# A Greasy Floor, an Acidic Rim and One Arginine: Designing Against a DUF1828 Protein

Our target is a DUF1828 domain-containing protein from Veillonella. All the structures and outcomes in this talk are computed; none has been measured.

The target sequence: MNDIKIELIEKFDRWYEFSIYMRAGDFSGKTNFGIMFSDYEKLICDIEKMYMELEGEFLINYEDSDDYVKARFKKYGHLEISAQLGGSWNENFVRLLMHTDQTMLGIILQQLKQLSR

The binder is a minibinder of 93 residues, mostly helical. The starting sequence: SAIELAEDFYDSIMKAAQAFKDSGSPEDKKEIKRIARRGYRDFLRQIHENGIELDDEVLDELEEAYKKYRDLDDLEEYADDFYEDMLEILENN

Structure prediction before any mutation:
Amino acid sequence: MNDIKIELIEKFDRWYEFSIYMRAGDFSGKTNFGIMFSDYEKLICDIEKMYMELEGEFLINYEDSDDYVKARFKKYGHLEISAQLGGSWNENFVRLLMHTDQTMLGIILQQLKQLSR
Amino acid sequence: SAIELAEDFYDSIMKAAQAFKDSGSPEDKKEIKRIARRGYRDFLRQIHENGIELDDEVLDELEEAYKKYRDLDDLEEYADDFYEDMLEILENN
């Protein structure tokens, strides 16, 4: 079962702190990310373009750790999502790979838009 | 005060820069950028928690300065310039 949940942790002066939970089969992970408003606005625009065109990619990374979430369209509208959640090389972490489609991208976009509410 | 919080941020960068200067290790170099991002987030959080109100123009200028320096490969060599830019922005508030 594949799942993703993006939830706001806190919002202060032009900054969002949020968590991303992901599950791929029997493996799951959750970690925190942060993003400033201008980078968030660009991310939303990039994902909207990806959803409309069914091509392209996005990357959410966190310079405070080695964690990331990357999504890339492959041929025929297949969406590949890869992630590292939990921390850097000497911490516990999970590395996940999902093969999905634009339906999951739509879920991601909706949840990211909720951060600004 | 906002200036005291900016000094705390500057001090954290300088501590990380000194650690890299002492070790020369790639890990300490990478840590400087992590400290800069964490420090800027913490600076903004402390502004908020202390009830310090900065108008939107000041926040825009701070963000522009942060983005200018955060992307440098040699951030440690420009930490003083970054701090001076922050002070000028805050003092014009």

The chemical problem is one of mixed company. The target offers a small greasy surface, Phe12, Trp15 and Met36, and surrounds it with acids: Glu10, Asp13, Glu17, Asp39, and a loop carrying Glu63, Asp64 and Asp66. In among them sits a single basic residue, Arg14. A binder must cover the grease, answer the negative charge, and still find something to offer that arginine.

The starting design divides the work between two helices. Helix 2 brings Leu44 to Phe12 and Trp15, with Arg34, Arg38, Arg41 and Arg45 facing the acids. Helix 3 turns Asp56, Asp60 and Glu63 toward the target's Arg14, while Tyr66 and Lys67 lie by Met36. This is our first incumbent.

## The Aromatic Floor and the Acidic Loop

The first variant carries two edits, Leu44Met and Leu59Phe. Leu44 packs on the target's Phe12 and Trp15, and Leu59 on its Arg14. The prediction puts the variant level with the incumbent, which stays. Met44 now leans on Asp13 instead of the aromatics, Phe59 touches Asp13 and Arg14, and binder Tyr40 picks up Trp15. Both edits trade one hydrophobic side chain for another, which probably explains why so little changes.

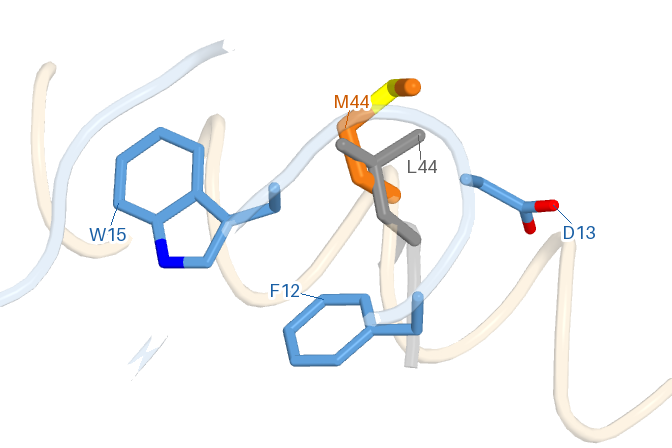
Leu44Met near the target's Phe12, Asp13 and Trp15, with the old side chain in gray, the new one in orange and the target in blue. Here and below, any dashes link polar atoms that lie close in one sampled model; a bond that most other predictions lack is treated as absent in the text.

Next come three edits together: Arg37Asn, Arg41Tyr and Lys67His. Arg37 packs on the target's Glu63; Arg41 packs on Phe12 and Trp15 and forms a salt bridge with Asp64; Lys67 packs on Met36 and hydrogen-bonds to Ser38. This variant ranks far worse, and the incumbent stays. The model can no longer place the binder with confidence, so there are no new contacts to read. Two arginines facing an acidic surface are gone, a likely part of the cost, though the edits can't be separated here.

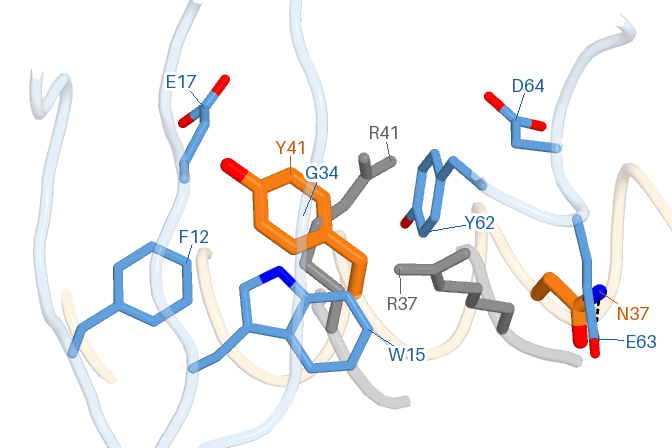
Arg41Tyr and Arg37Asn, with target residues including Trp15, Glu63 and Asp64.

## Around the Target's Arg14

Now a single edit, Asp60Ile. Asp60 forms a salt bridge with the target's Arg14, so the edit gives up an obvious charge pair. The variant comes out ahead in the prediction and becomes the incumbent, carrying Ile60 forward. Ile60 packs on Arg14, and Leu59 adds a contact with Asp13, although Asp56 loses both its salt bridge and its backbone hydrogen bond to Arg14. One inference is that three acids around one arginine repel each other, and that Glu63 can hold the charge while Ile60 covers the arginine's carbon chain.

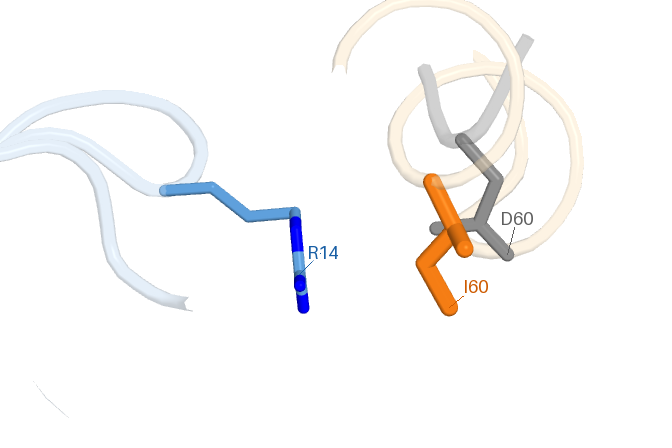
Asp60Ile beside the target's Arg14.

The next variant combines Arg41Gln, Leu59Lys and Glu63Asn. Arg41 packs on Trp15 and bridges to the target's Glu17 and Asp64. Leu59 packs on Asp13 and Arg14. Binder Glu63 has a salt bridge to Arg14, packs on Met36 and hydrogen-bonds to Ser38. The calculation strongly disfavors the set, and the incumbent holds. Again no dependable placement survives. All three edits work against the local charge: a positive charge leaves the acids, a negative one leaves Arg14, and a new lysine arrives beside that arginine. Which matters most is not resolved.

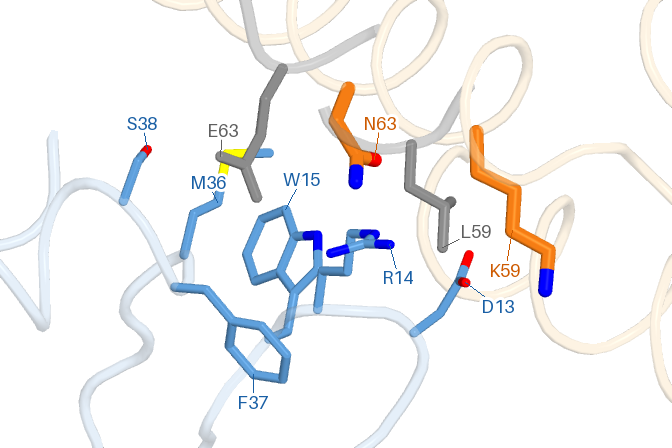
Glu63Asn and Leu59Lys, with target residues including Asp13, Arg14 and Ser38.

Two gentler edits follow, Leu44Ile and Glu63Asp. Leu44 still packs on Phe12 and Trp15, and binder Glu63 still makes its bridge to Arg14 and its hydrogen bond to Ser38. Gentle or not, the pair is predicted to destabilize the complex badly, and it is dropped. Ile44 touches Asp13 rather than the aromatics. Asp63 keeps the salt bridge and Met36 but loses Ser38, and Leu59 and Ile60 both lose their packing on Arg14. Aspartate is one carbon shorter than glutamate, which may be why it can't serve both partners, but the isoleucine shares the blame.

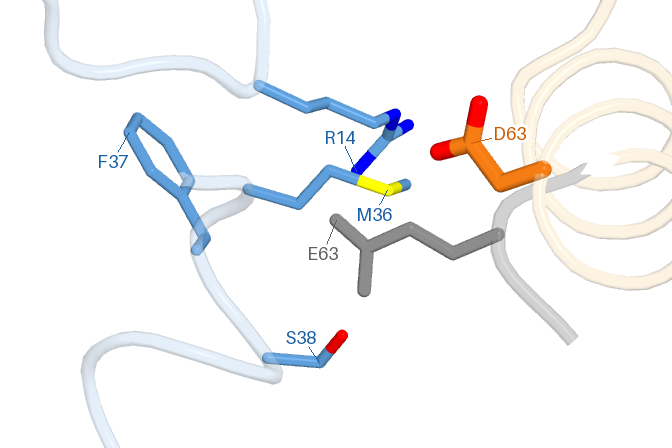
Glu63Asp, with target residues including Arg14, Met36 and Ser38.

## The Met36 and Ser38 Edge

Here Lys67His is tried alone. Lys67 packs on the target's Met36 and hydrogen-bonds to Ser38. The variant ranks worse, and the incumbent keeps its lysine. Yet His67 makes the same two contacts, Arg37 gains a salt bridge with the target's Glu63, and Tyr40 gains Met36. The contacts don't explain this result.

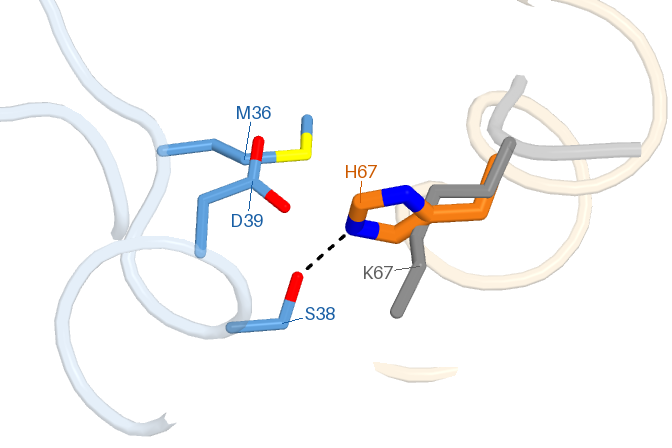
Lys67His near the target's Met36, Ser38 and Asp39.

Then Ile60Leu together with Glu63Gln. Ile60 packs on the target's Arg14; binder Glu63 has its bridge to Arg14 and its hydrogen bond to Ser38. This one falls far behind in the prediction, and neither edit is kept. The modelled interface loses its definition altogether. Glutamine is close to glutamate in size but has no charge, so the lost attraction to Arg14 is a reasonable suspect, with the leucine's share unknown.

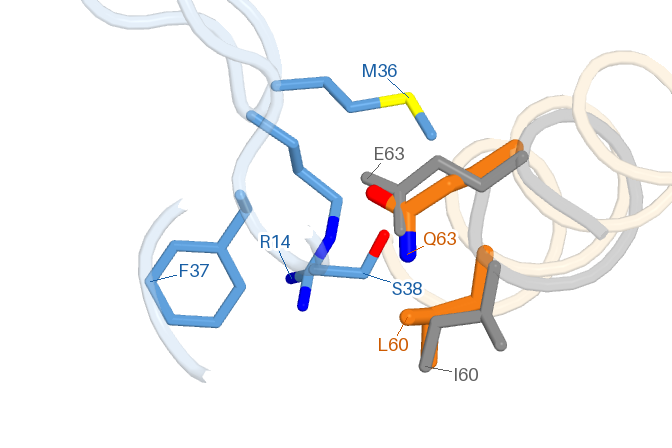
Glu63Gln and Ile60Leu, with target residues including Arg14, Met36 and Ser38.

The following variant pairs Arg37Lys with Lys67Glu. Arg37 only packs on the target's Glu63, while Lys67 has its usual contacts with Met36 and Ser38. The calculation favors the pair, and both edits join the incumbent. Lys37 packs on Trp15 and Glu63, forms a salt bridge with Glu63, and hydrogen-bonds to the backbone of Gly34 and Asn61. Glu67 keeps Met36 and Ser38 but brings its negative charge close to the target's Asp39. On charge grounds Lys37 looks the likelier source of the gain, though no variant tests it alone.

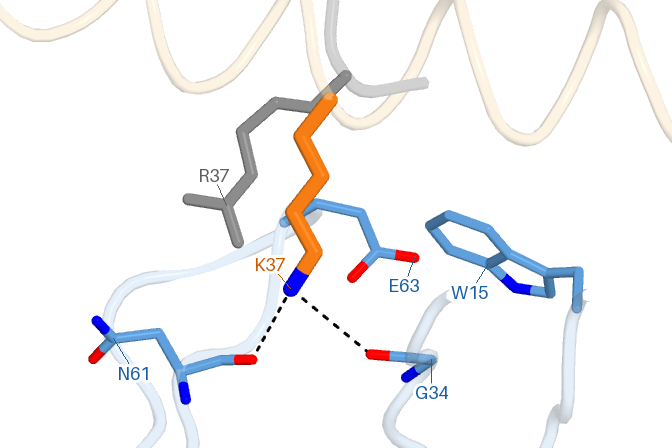
Arg37Lys near the target's Trp15, Gly34, Asn61 and Glu63.

## The Outer Loop, Glu63 to Asp66

We move to the outer edge with Arg34Asn. Arg34 packs on the target's Glu63 and forms a salt bridge with Asp66. Losing it leaves the ranking essentially unchanged, and the incumbent retains its arginine. Asn34 only grazes Glu63, and Lys37 gives up its hydrogen bond to the backbone of Asn61. The bridge to Asp66 seems to contribute little, perhaps because other basic residues already answer this loop.

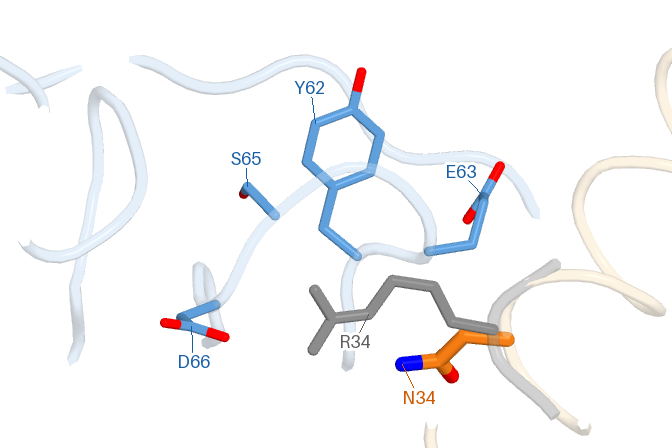
Arg34Asn, with target residues Tyr62, Glu63, Ser65 and Asp66.

A bulkier choice arrives with company: Arg34Tyr and Tyr40His. Arg34 has the contacts just described, and Tyr40 packs on the target's Trp15. The variant ranks far worse and is set aside. Tyr34 makes only glancing contact with Glu63, Ser65 and Asp66, while His40 stays on Trp15. Binder Glu63 gains hydrogen bonds to Ser38, but Arg38 and Arg41 lose their packing on the target's Glu63. Tyrosine's bulk may disturb those neighbors; the histidine could equally be at fault.

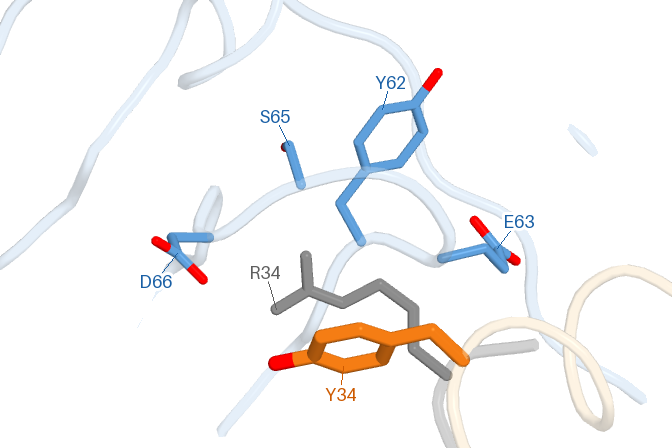
Arg34Tyr, with target residues Tyr62, Glu63, Ser65 and Asp66.

Arg34Asn now returns with Glu67His and Tyr78Phe. Arg34 is as before, Glu67 sits on Met36 and Ser38 with Asp39 uncomfortably near, and Tyr78 has no steady contact with the target. The trio is predicted to stabilize the complex, and all three edits enter the incumbent. Asn34 packs on the target's Glu63, His67 keeps the hydrogen bond to Ser38, and binder Glu63 now packs on Arg14. Asn34 makes no difference alone, so the gain probably needs one or both of the others; relief of the like charges near Asp39 is a plausible reason.

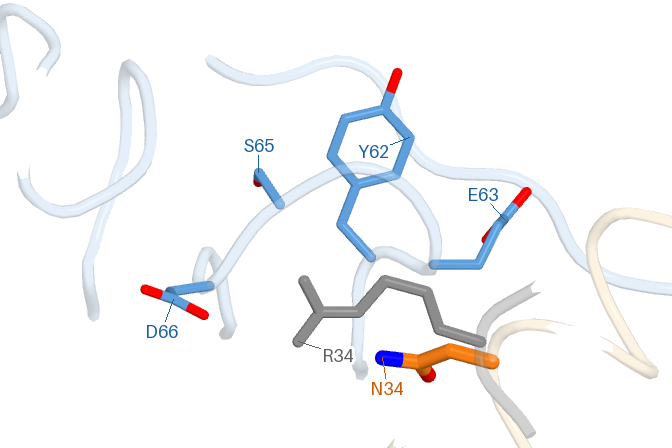
Arg34Asn, with target residues Tyr62, Glu63, Ser65 and Asp66.

## From Trp15 Across to Ser38

Three helix 2 edits come next: Lys37Phe, Arg38Met and His48Asn. Lys37 packs on Trp15 and bridges to the target's Glu63. Arg38 bridges to Asp64 and hydrogen-bonds to the backbone of Glu63. His48 packs on Phe12. The variant comes out behind in the prediction, so the incumbent stands. Phe37 packs on Trp15, Tyr62 and Glu63, Met38 on Asp64, and Asn48 still on Phe12. Arg41 swaps its bridges to Glu63 and Asp64 for one to Glu17. Packing survives, but two positive charges are lost opposite an acidic loop, which likely costs more.

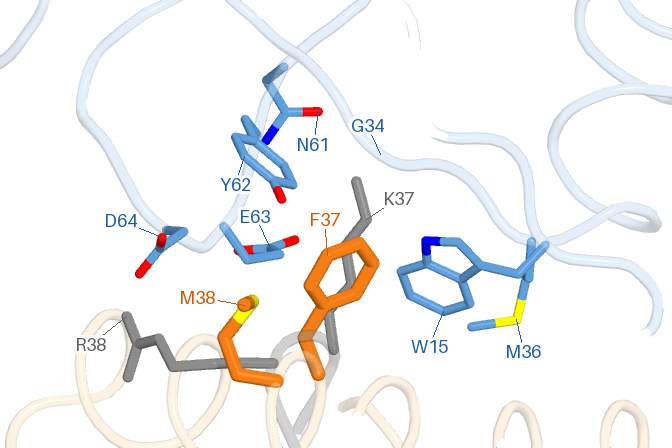
Lys37Phe and Arg38Met, with target residues including Trp15, Glu63 and Asp64.

His67Tyr is the next single edit. His67 hydrogen-bonds to the target's Ser38. Tyrosine ranks worse here, and the histidine remains. On paper it does more: it packs on Met36, Ser38 and Asp39 and hydrogen-bonds to Asp39, backbone included. The listed hydrogen bond to Ser38 disappears, however, and binder Glu63 no longer packs on Arg14. Perhaps the larger ring crowds that glutamate; the contact count alone would mislead us.

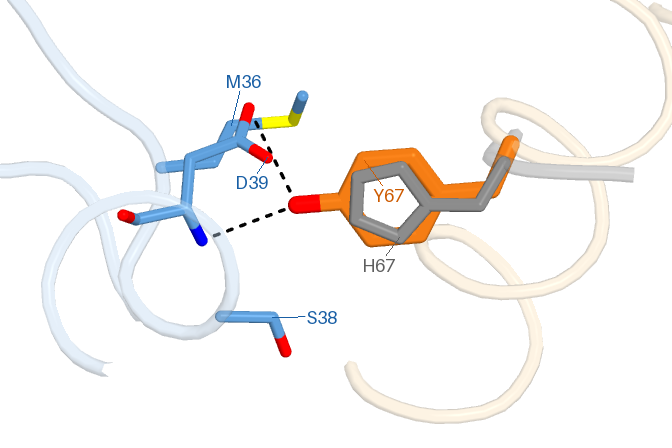
His67Tyr near the target's Met36, Ser38 and Asp39.

Back at the outer loop, we have Asn34Asp. Asn34 packs on the target's Glu63. The two rank about equally, and the incumbent keeps asparagine. Asp34 makes the same contact. Even an added negative charge is tolerated here, which suggests that this position feels the target's acids only weakly.

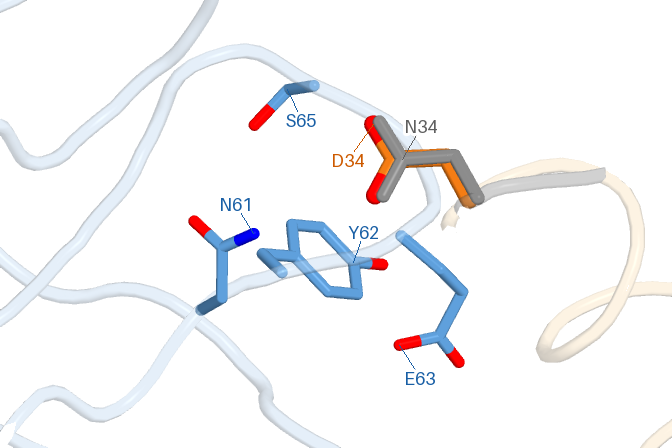
Asn34Asp, with target residues Asn61, Tyr62, Glu63 and Ser65.

## Met36, Asp13 and Arg14

This variant makes three edits, Tyr40Arg, Ile60Met and Tyr66His. Both tyrosines pack on the target's Met36, and Ile60 packs on Arg14. The calculation disfavors the set by a wide margin, and the incumbent is unchanged. No reliable arrangement of the interface emerges. Replacing two large aromatics beside Met36 with more polar side chains is a likely contributor, but the methionine can't be excluded.

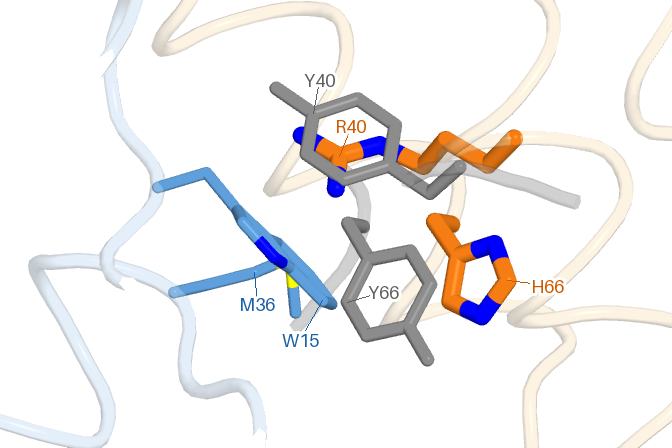
Tyr40Arg and Tyr66His near the target's Trp15 and Met36.

Ile47Arg is simpler. Ile47 just brushes the target's Asp13. The arginine is predicted to destabilize the complex, and the isoleucine stays. Arg47 does form a salt bridge with Asp13, as charge would suggest. Meanwhile Leu59 and binder Glu63 lose their packing on Arg14, and that disruption may outweigh the new bridge.

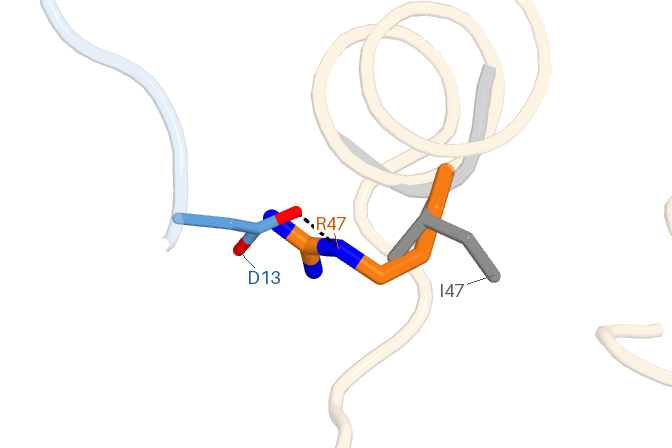
Ile47Arg beside the target's Asp13.

Asp56Thr returns us to Arg14, which Asp56 now scarcely reaches. The variant ranks level, and the incumbent keeps its aspartate. Thr56 has the same faint contact. With Glu63 already bridging to Arg14, a second acid at this distance probably adds little.

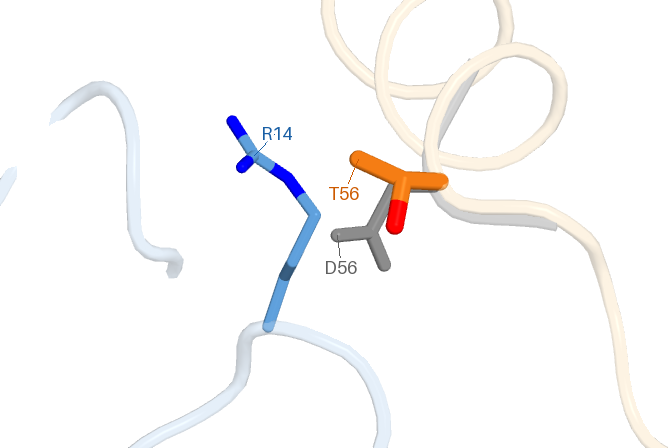
Asp56Thr beside the target's Arg14.

## The Best Design and What This Target Wants

The overall best is therefore the incumbent that carries Asn34, Lys37, Ile60, His67 and Phe78. It ranks far better than the starting design in the prediction.

The final sequence: SAIELAEDFYDSIMKAAQAFKDSGSPEDKKEIKNIAKRGYRDFLRQIHENGIELDDEVLIELEEAYHKYRDLDDLEEFADDFYEDMLEILENN

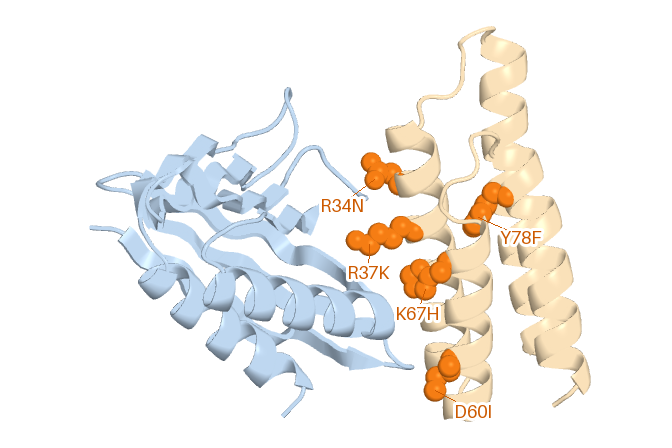
The whole final complex, with the target in pale blue, the binder in pale orange and the side chains that differ from the start as orange spheres.

For the acidic rim, the predictions favor long basic side chains at 37, 38 and 41. Lysine at 37 arrives with a gain, and every variant that removes positive charge from these positions loses ground, though always in combination. Position 34 is different: asparagine and aspartate are both tolerated, while tyrosine fails alongside another edit. Arg45 and Arg70 also bridge to acids in the final model, but are untested.

For the greasy floor, keep 44 hydrophobic. Leucine reaches Phe12 and Trp15, methionine is tolerated, and isoleucine appears only in a failed pair. Tyrosines at 40 and 66 suit Met36, and their polar replacements occur only in sets that fail.

Around Arg14, the predictions favor one well-placed glutamate, at 63, over a cluster of acids. Its shorter and uncharged replacements all fail, each with a partner edit. Isoleucine beats aspartate at 60, and 56 hardly matters. At 59, stay hydrophobic: phenylalanine is tolerated, while lysine appears in a failed set.

Position 67 depends on its surroundings. Histidine loses to lysine in one background and arrives with a gain over glutamate in another, and tyrosine then falls behind it. Avoid adding negative charge near Asp39, and avoid buying a new contact, as Arg47 does, at the expense of the packing around Arg14.